# Designing a minibinder for a PTS sugar transporter subunit IIA

The surface the binder covers combines helices, strands and loops, with basic side chains set among hydrophobic ones. It belongs to PTS sugar transporter subunit IIA from Desulfovibrionales, shown here as what may be a single domain.

Target sequence: MNLSEYTHKNQIIEELSARTKNEVLAELIKPLTEKYSFLNQKEVYDVLLTRENLGTTGIGDGVAIPHGKLEHLDQVLLVTARSSSGVDFAALDHKLVHIFFLVLAPEKSAGKHLKILAFISRMLQNQAFRDAYMRARDRDELWNLINKT

Starting 73-residue binder: NELKELLKKAKENPELVKALVLIVEADDDDDDVTLEDLVRFAFRMDINPEEFAVDEEELEDIIEKAKRILKQQ

Predicted structure:
């Protein structure tokens, strides 16, 4: 699986400004609404928040994978973002979250959505990958790291 | 340890495991993602089965793809 099929360099947020869970969800969407004029900020935010309210996507070890389905997508879209200081994302292990991977999928994504989420989760369980992600100096290094997976 | 906990939860949710197996088999030849990866993700996130819910049309499409794969064998 090559995650670069679902994202672009402009969909990498080198450093989040957000300080709260709700602010993170809103900030993660901005690269997508800037690139795709058919995406609506409030609609996407409501989808992500509705999913998050069913149970946190902060899976532990400083990582979260916010996700949701949208009717108007014809492909999976991926945003990744870093918070050096960390955000209280109500993670399952009660730790701050530093690494975010947002996944938006078509409503009719048959299992592709789930496979992408599972792949990202496995990748983020690798401590060497998380360490390299946090050591990356800029967006270009983050992009290269994601392309090597 | 964690894998043992995941397998215990999977035994308690056989319909979810069946759906995950169908997803792996229907979206064929993606060797990068295994059934273990799907199970591990699903139960680590404490995901409600409805979050995996494909609508009835999408589920029928998956089943039809699986049937075509089995016929080709």
């Amino acid at each position: 699986m090559n995650l670069s099929e679902y994202t672009h360099k402009n969909q990498i947020i080198e450093e989040l400004s957000a300080r709260t869970k709700n602010e993170v969800l809103a900030e993660l969407i901005k690269p997508l609404t800037e690139k795709y004029s058919f995406l609506n900020q409030k609609e996407v935010y409501d989808v992500l928040l509705t999913r998050e309210n069913l149970g946190t996507t902060g899976i532990g070890d400083g990582v979260a994978i916010p996700h949701g389905k949208l009717e108007h997508l014809d492909q999976v879209l991926l945003v990744t973002a870093r918070s050096s200081s960390g955000v209280d994302f109500a993670a399952l292990d009660h730790k701050l979250v530093h690494i975010f991977f947002l996944v938006l999928a078509p409503e009719k994504s048959a299992g592709k959505h789930l496979k992408i989420l599972a792949f990202i989760s496995r990748m983020l369980q690798n401590q060497a990958f998380r360490d390299a992600y946090m050591r990356a100096r800029d967006r270009d290094e983050l992009w290269n790291l994601i392309n090597k997976t | 340890n964690e894998l043992k906990e995941l397998l215990k939860k999977a035994k308690e949710n056989p319909e979810l495991v069946k759906a995950l197996v169908l997803i792996v088999e229907a979206d064929d030849d993606d060797d990068d993602v295994t059934l273990e990866d799907l199970v591990r993700f699903a139960f680590r996130m404490d995901i409600n089965p409805e979050e995996f819910a494909v609508d009835e049309e999408e589920l029928e499409d998956i089943i039809e793809k699986a049937k075509r794969i089995l016929k080709q064998q």

All structures and outcomes are computed, and no experiment supports any statement about binding. Every replacement is made in the binder, and each trial is compared with the current lead, the best design so far.

## The binder's early helices and connecting loops

Trial 1. What do the loop replacements p.Asp32Gly, p.Ile47Met and p.Ala53Gly do to the starting design?

Result: The modelled interface is essentially unchanged. Neither the start nor this more glycine-rich variant can be placed reliably on the target, so there are no contacts to compare.

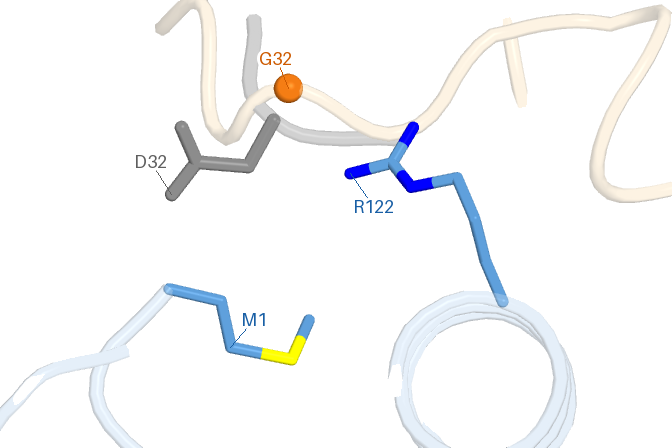
Close-up of p.Asp32Gly with target Met1 and Arg122, with old side chains gray, new ones orange and target residues blue. In every panel, a dashed line is a polar contact in that particular model; the text follows the consensus of the predictions, so the two can differ.

Trial 2. What happens with p.Val24Gly in helix 2 and p.Asp32Gly and p.Phe52Ile in the loops?

Result: The set is predicted to be tolerated, without benefit. All three side chains shrink, and the binder's position remains uncertain.

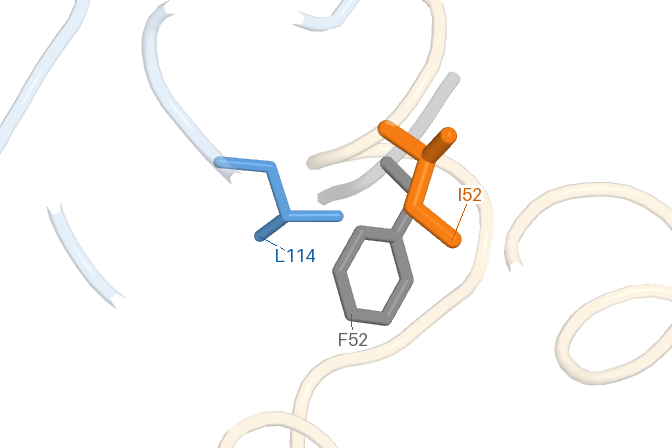
Close-up of p.Phe52Ile with target Leu114.

Trial 3. How does p.Ala10Met in helix 1 fare alongside p.Val24Gly?

Result: The modelled interaction stays about the same. No dependable binding arrangement emerges, and the starting design remains the current lead.

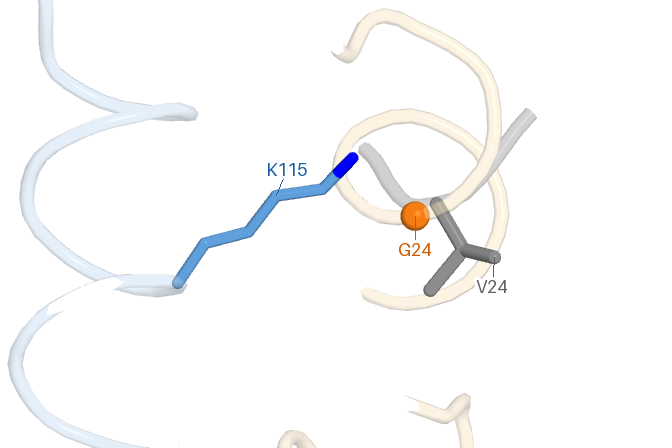
Close-up of p.Val24Gly with target Lys115.

Trial 4. What follows from p.Leu22Ala in helix 2 and the loop replacements p.Asp46Gly and p.Phe52Val?

Result: The modelled interface improves, and this becomes the current lead. The binder now has a defined position, with Val52 against target Leu114, while Ala22 and Gly46 make no consistent contact. A compact hydrophobic residue may suit position 52, but isoleucine brought no gain in trial 2, and valine cannot be credited alone.

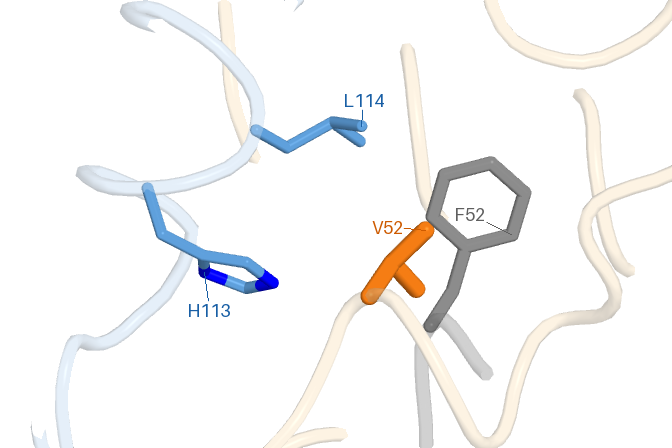
Close-up of p.Phe52Val with target His113 and Leu114.

## The target's helical face and its borders

Trial 5. What is the effect of p.Ile23Gln alone, in helix 2?

Result: The modelled interaction gets weaker. Ile23 rests against target Gly111 and Lys115, whereas the glutamine variant has no reliable placement. A polar amide probably substitutes poorly for a branched hydrocarbon beside a glycine and a lysine's nonpolar stem.

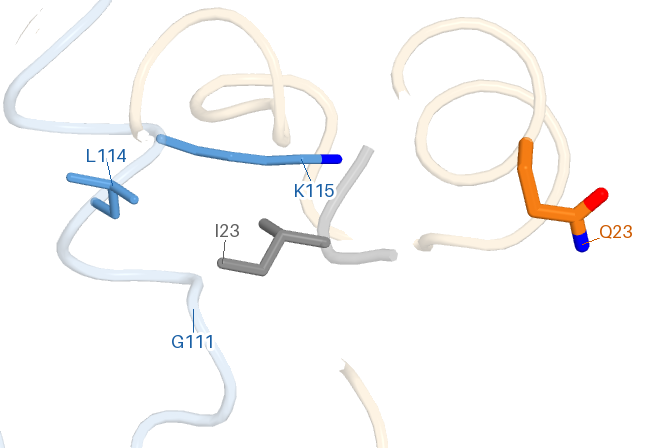
Close-up of p.Ile23Gln, overlaid on the earlier pose, with target Gly111, Leu114 and Lys115.

Trial 6. What about p.Phe41Leu in helix 3, with p.Val33Trp and p.Ala53Gly in the loops?

Result: The modelled interface deteriorates sharply, and the binder's position becomes uncertain. In the current lead, Val33 meets target Lys115 and Phe119, Phe41 covers target Leu117, Ala118 and Ser121, and Ala53 grazes target Lys69. Tryptophan may crowd its site, or leucine may cover too little.

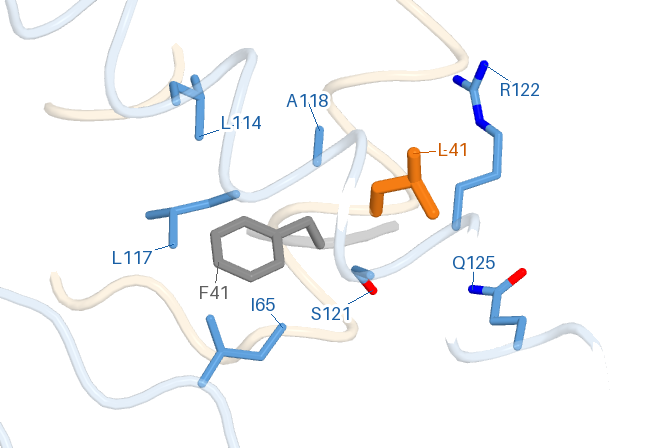
Close-up of p.Phe41Leu with target Leu117, Ala118 and Ser121.

Trial 7. How do p.Arg44Asn in helix 3 and p.Glu58Arg in helix 4 perform?

Result: The pair is predicted to be damaging, leaving no trustworthy placement. Arg44 lies against target Ile59 and hydrogen-bonds to its backbone, a reach that asparagine probably lacks. Glu58 only skirts target Lys108, Ser109 and Ala110, though reversing its charge near a lysine could also contribute.

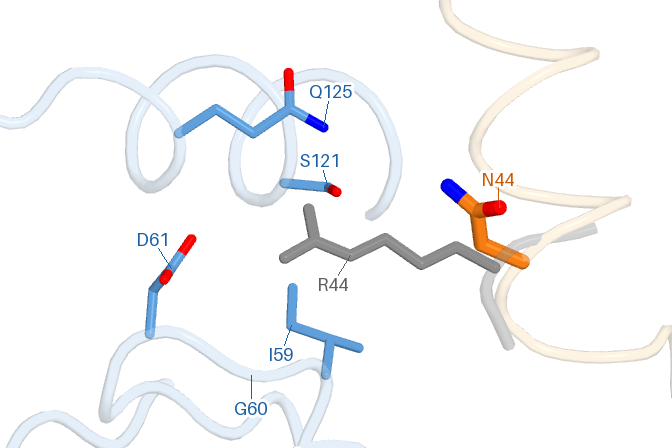
Close-up of p.Arg44Asn with target Ile59, Gly60 and Ser121.

Trial 8. What comes of p.Val24Ile, the loop replacement p.Asp31Ala and p.Glu58Ala?

Result: The modelled interaction weakens, and the binder loses its defined position. Alanine cannot keep the salt bridge from Asp31 to target Lys115. That is a plausible cause, since Val24 and Glu58 have only marginal contacts.

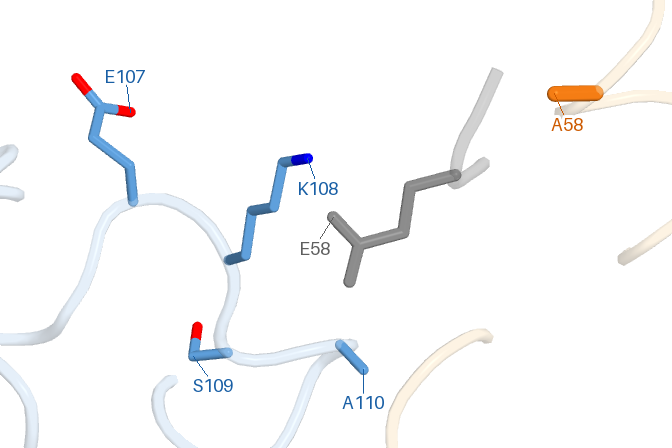
Close-up of p.Glu58Ala, overlaid on the earlier pose, with target Lys108, Ser109 and Ala110.

Trial 9. How does the binder respond to p.Glu15Arg and p.Val24Ala in helix 2, plus p.Ile47Met?

Result: The modelled interaction gets stronger, and all three are carried forward. Flexible Met47 settles against target Leu114, which isoleucine only brushed. Ala24 still grazes target Lys115, and Arg15 makes no lasting contact.

Elsewhere, Asp28 takes over Asp27's salt bridge to target Lys115, and Ile23's backbone hydrogen-bonds to that lysine. Asp30 gains contact with target Met1, while Leu38 leaves target Ala118. The gain cannot be assigned to one replacement.

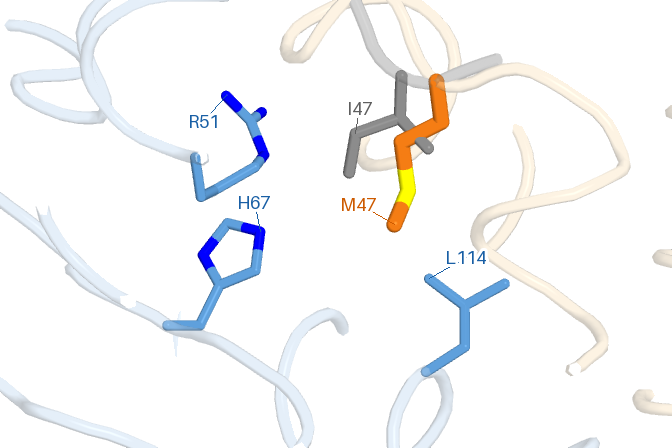
Close-up of p.Ile47Met with target Arg51, His67 and Leu114.

Trial 10. What do the loop replacements p.Asp30Glu, p.Val33Ala and p.Ala53His produce?

Result: They are predicted to be severely damaging, with no reliable placement. Asp30 touches target Met1 and forms a salt bridge with target Lys112, a geometry that longer glutamate may disturb. Alanine offers less surface than Val33 to target Lys115 and Phe119, and histidine adds bulk near target Lys69.

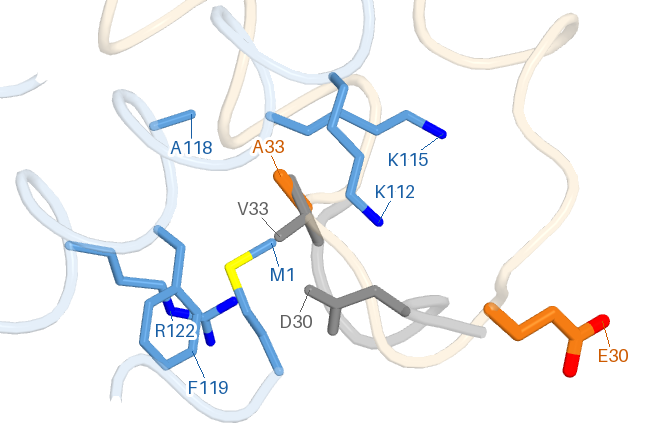
Close-up of p.Val33Ala and p.Asp30Glu with target Met1, Lys112, Lys115 and Phe119.

Trial 11. What happens when p.Ile23Tyr accompanies p.Met45Thr in helix 3?

Result: The modelled interface deteriorates greatly, and the binder's position is again unresolved. Tyrosine may be too bulky for Ile23's place against target Gly111 and Lys115. Threonine may also be too short to copy Met45's contact with target Thr57 and Ile59.

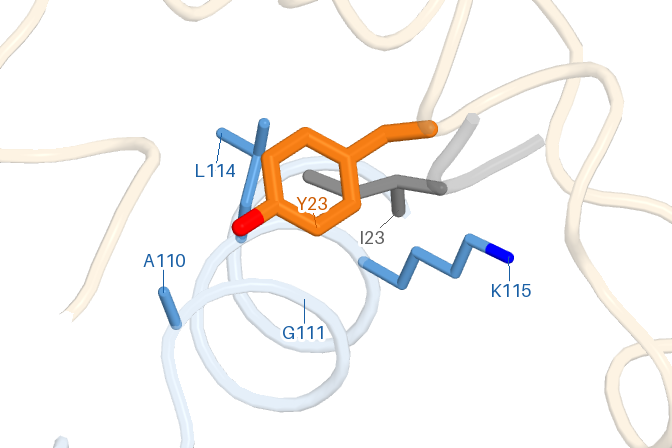
Close-up of p.Ile23Tyr with target Gly111, Leu114 and Lys115.

Trial 12. What does p.Ile62Leu, in helix 4, do by itself?

Result: It is predicted to be advantageous and joins the current lead. Ile62 grazes target Ala110, and Leu62 makes no consistent contact, so the contacts do not explain the gain. Leucine's greater preference for helices may play a part.

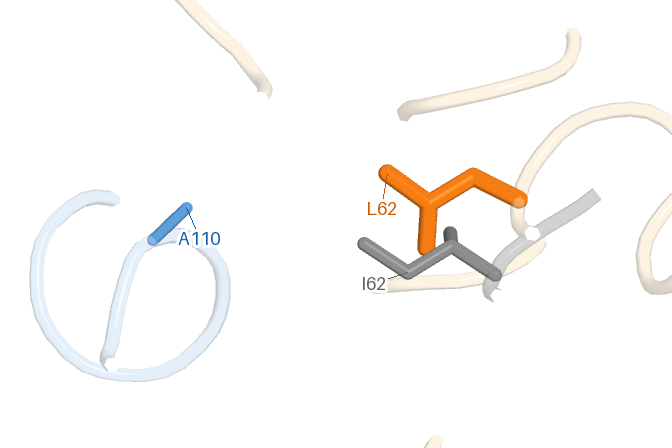
Close-up of p.Ile62Leu with target Ala110.

Trial 13. How do p.Asp32Gly and p.Ala53Gly fare with p.Lys71Ala in helix 4?

Result: The modelled interaction gets weaker. Gly32 keeps a backbone hydrogen bond to target Arg122 but loses aspartate's packing and hydrogen bond with target Met1. Asp31 gains bonds to target Met1 and Lys115, apparently without compensating. Gly53 makes only glancing contacts and position 71 no steady ones, making the loss of Asp32 the likeliest cause.

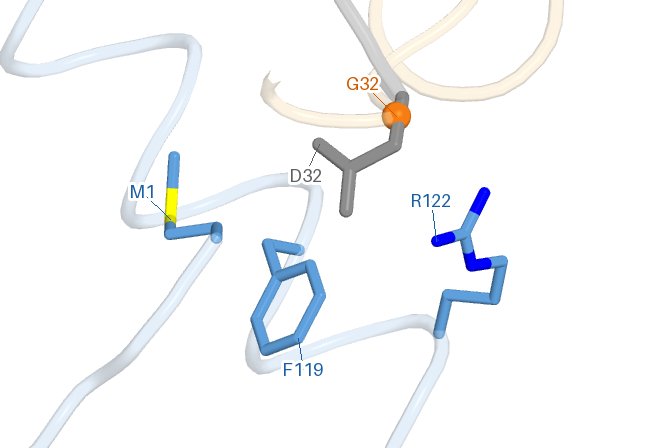
Close-up of p.Asp32Gly with target Met1, Phe119 and Arg122.

Trial 14. What is the effect of p.Leu20Tyr in helix 2, with p.Ala26Gln and p.Asp28Asn in the following loop?

Result: The modelled interface deteriorates markedly, leaving the placement uncertain. Neutral asparagine cannot reproduce Asp28's salt bridge to target Lys115. Leu20 and Ala26 only just reach target Leu114 and Lys115, respectively, so larger residues might also crowd that helix.

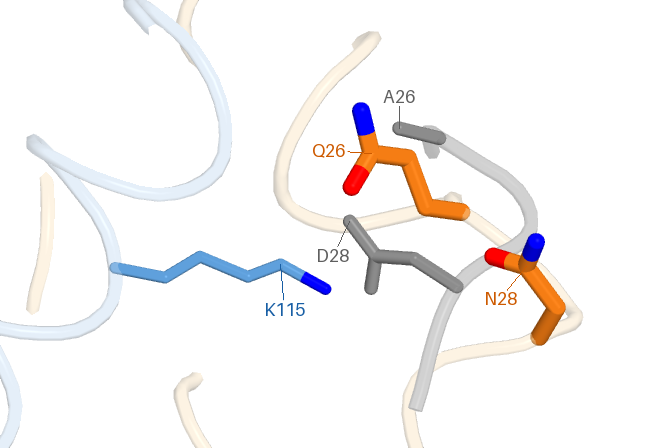
Close-up of p.Ala26Gln and p.Asp28Asn with target Lys115.

## The binder loop between helices 3 and 4, and its neighbours

Trial 15. What follows from p.Phe43Ala in helix 3 together with p.Ala53Gly?

Result: The modelled interface improves, making this the current lead. Ala53 only brushed target Lys69 and Ala110, but Gly53's backbone hydrogen-bonds to target Lys69 and His113. Glu51 gains packing and a backbone hydrogen bond with target Arg51, and Asp31 pairs with target Lys115. Meanwhile, Met45 leaves target Thr57 and Met47 leaves target Leu114.

Glycine may let the loop approach more closely. However, it also appeared in trials 1, 6 and 13 without a gain, so Ala43 may matter despite having no steady target contact.

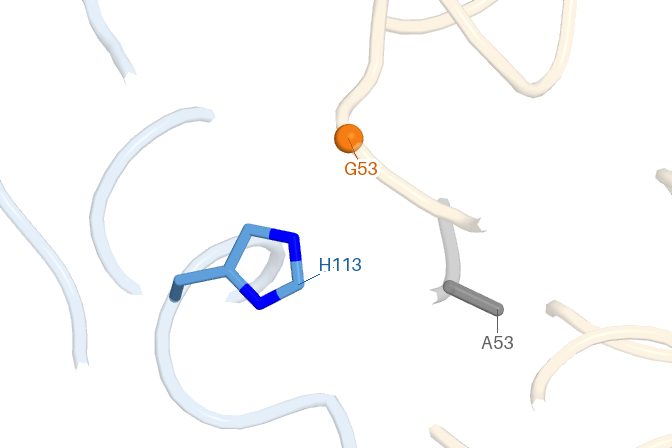
Close-up of p.Ala53Gly with target His113, the old binder overlaid on the new pose.

Trial 16. How does p.Arg44Leu perform with the loop replacement p.Glu51Pro?

Result: The modelled interaction gets much weaker. Leu44 still touches target Ile59 but loses arginine's hydrogen bonds to that residue's backbone and to target Ser121. Pro51 gives up glutamate's salt bridge with target Arg51, its packing against target Arg51 and Leu54, and its backbone bonds to target Arg51 and His67. The backbone bonds of Val52 and Gly53 vanish too, suggesting that rigid proline distorts the loop.

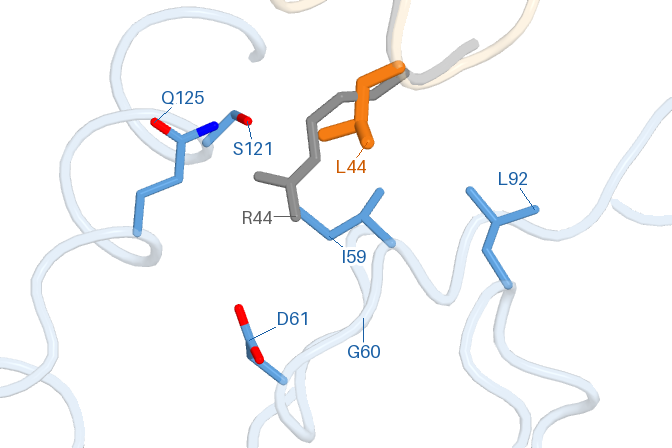
Close-up of p.Arg44Leu with target Ile59, Gly60 and Ser121.

Trial 17. What comes of p.Leu20Phe and the loop replacement p.Val54Tyr?

Result: The pair is predicted to be highly damaging. Phe20 sits more fully against target Leu114 than leucine did, but Tyr54 loses valine's contact there. Backbone hydrogen bonds from Glu51 to target His67, and from Val52 and Gly53 to target His113, also disappear. Either ring could be displacing the loop.

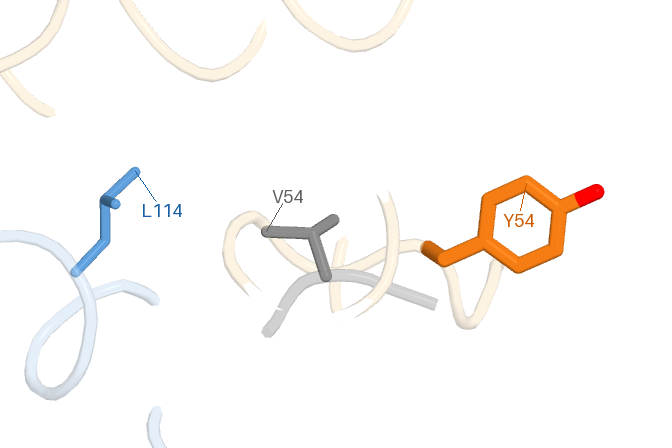
Close-up of p.Val54Tyr with target Leu114.

Trial 18. What happens with p.Asp37Gln in helix 3 and p.Glu51Trp?

Result: The modelled interface deteriorates severely, with no dependable placement. Asp37 forms a salt bridge with target Arg122, as Glu51 does with target Arg51. Both replacements remove a negative charge, probably sacrificing those attractions.

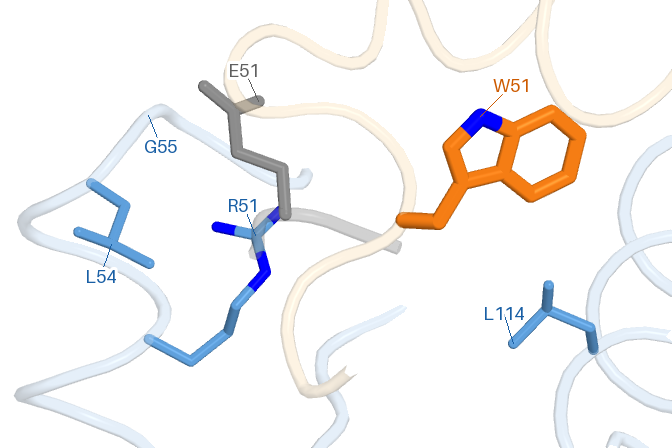
Close-up of p.Glu51Trp, overlaid on the earlier pose, with target Arg51 and Leu54.

Trial 19. How does p.Ile23Ser fare with the loop replacements p.Glu50Met and p.Glu51Asp?

Result: The modelled interaction becomes far weaker, and the binder's position is uncertain. Small, polar serine probably cannot fill Ile23's place against target Gly111, Leu114 and Lys115. Asp51 keeps its charge but may fall short of target Arg51. Glu50 only grazes target Arg51 and Leu54.

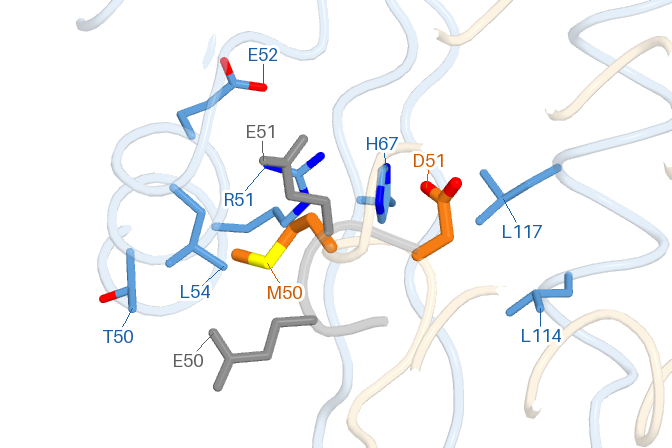
Close-up of p.Glu51Asp and p.Glu50Met, overlaid on the earlier pose, with target Arg51, Leu54 and His67.

## The whole interface

The best design is that of trial 15, which also carries the replacements from trials 4, 9 and 12. Its modelled interface is confidently placed and greatly improved over the start.

Final sequence: NELKELLKKAKENPRLVKALVAIAEADDDDDDVTLEDLVRFAARMGMNPEEVGVDEEELEDLIEKAKRILKQQ

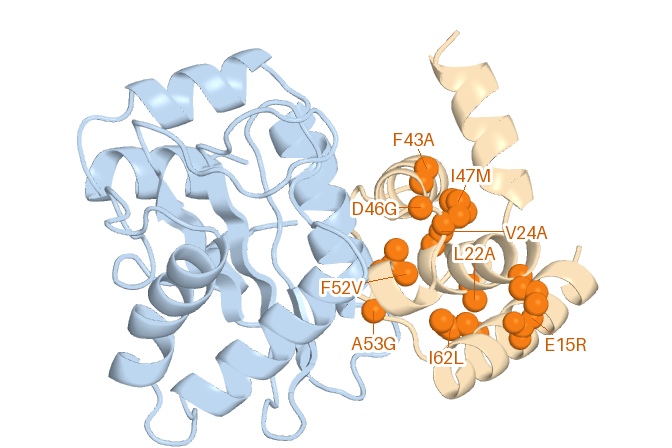
The final complex, with the target pale blue, the binder pale orange and side chains that differ from the start as orange spheres.

The predictions favor hydrophobic coverage of the target helix running from Gly111 through Phe119, supplied by binder Ile23, Val33, Leu38, Phe41, Val52 and Val54. Around it, they favor acidic partners for the target's basic residues: binder Asp28 and Asp31 for Lys115, Asp32 and Asp37 for Arg122, Glu51 for Arg51, and Glu58 for Lys69.

They also favor a long hydrogen-bond donor, binder Arg44, reaching target Ile59 and Ser121. The binder loop at positions 51–53, ending in glycine, should present its backbone to target Arg51, His67, Lys69 and His113. Binder Asp55 remains near the like-charged target Glu107, a possible repulsion that no trial tests.

The predictions argue against polar residues at binder position 23, neutralizing the paired acids, shortening Arg44, and putting proline or bulky rings into the loop at 51–54. Apart from p.Ile23Gln, these warnings come from combined replacements, so individual blame remains an inference.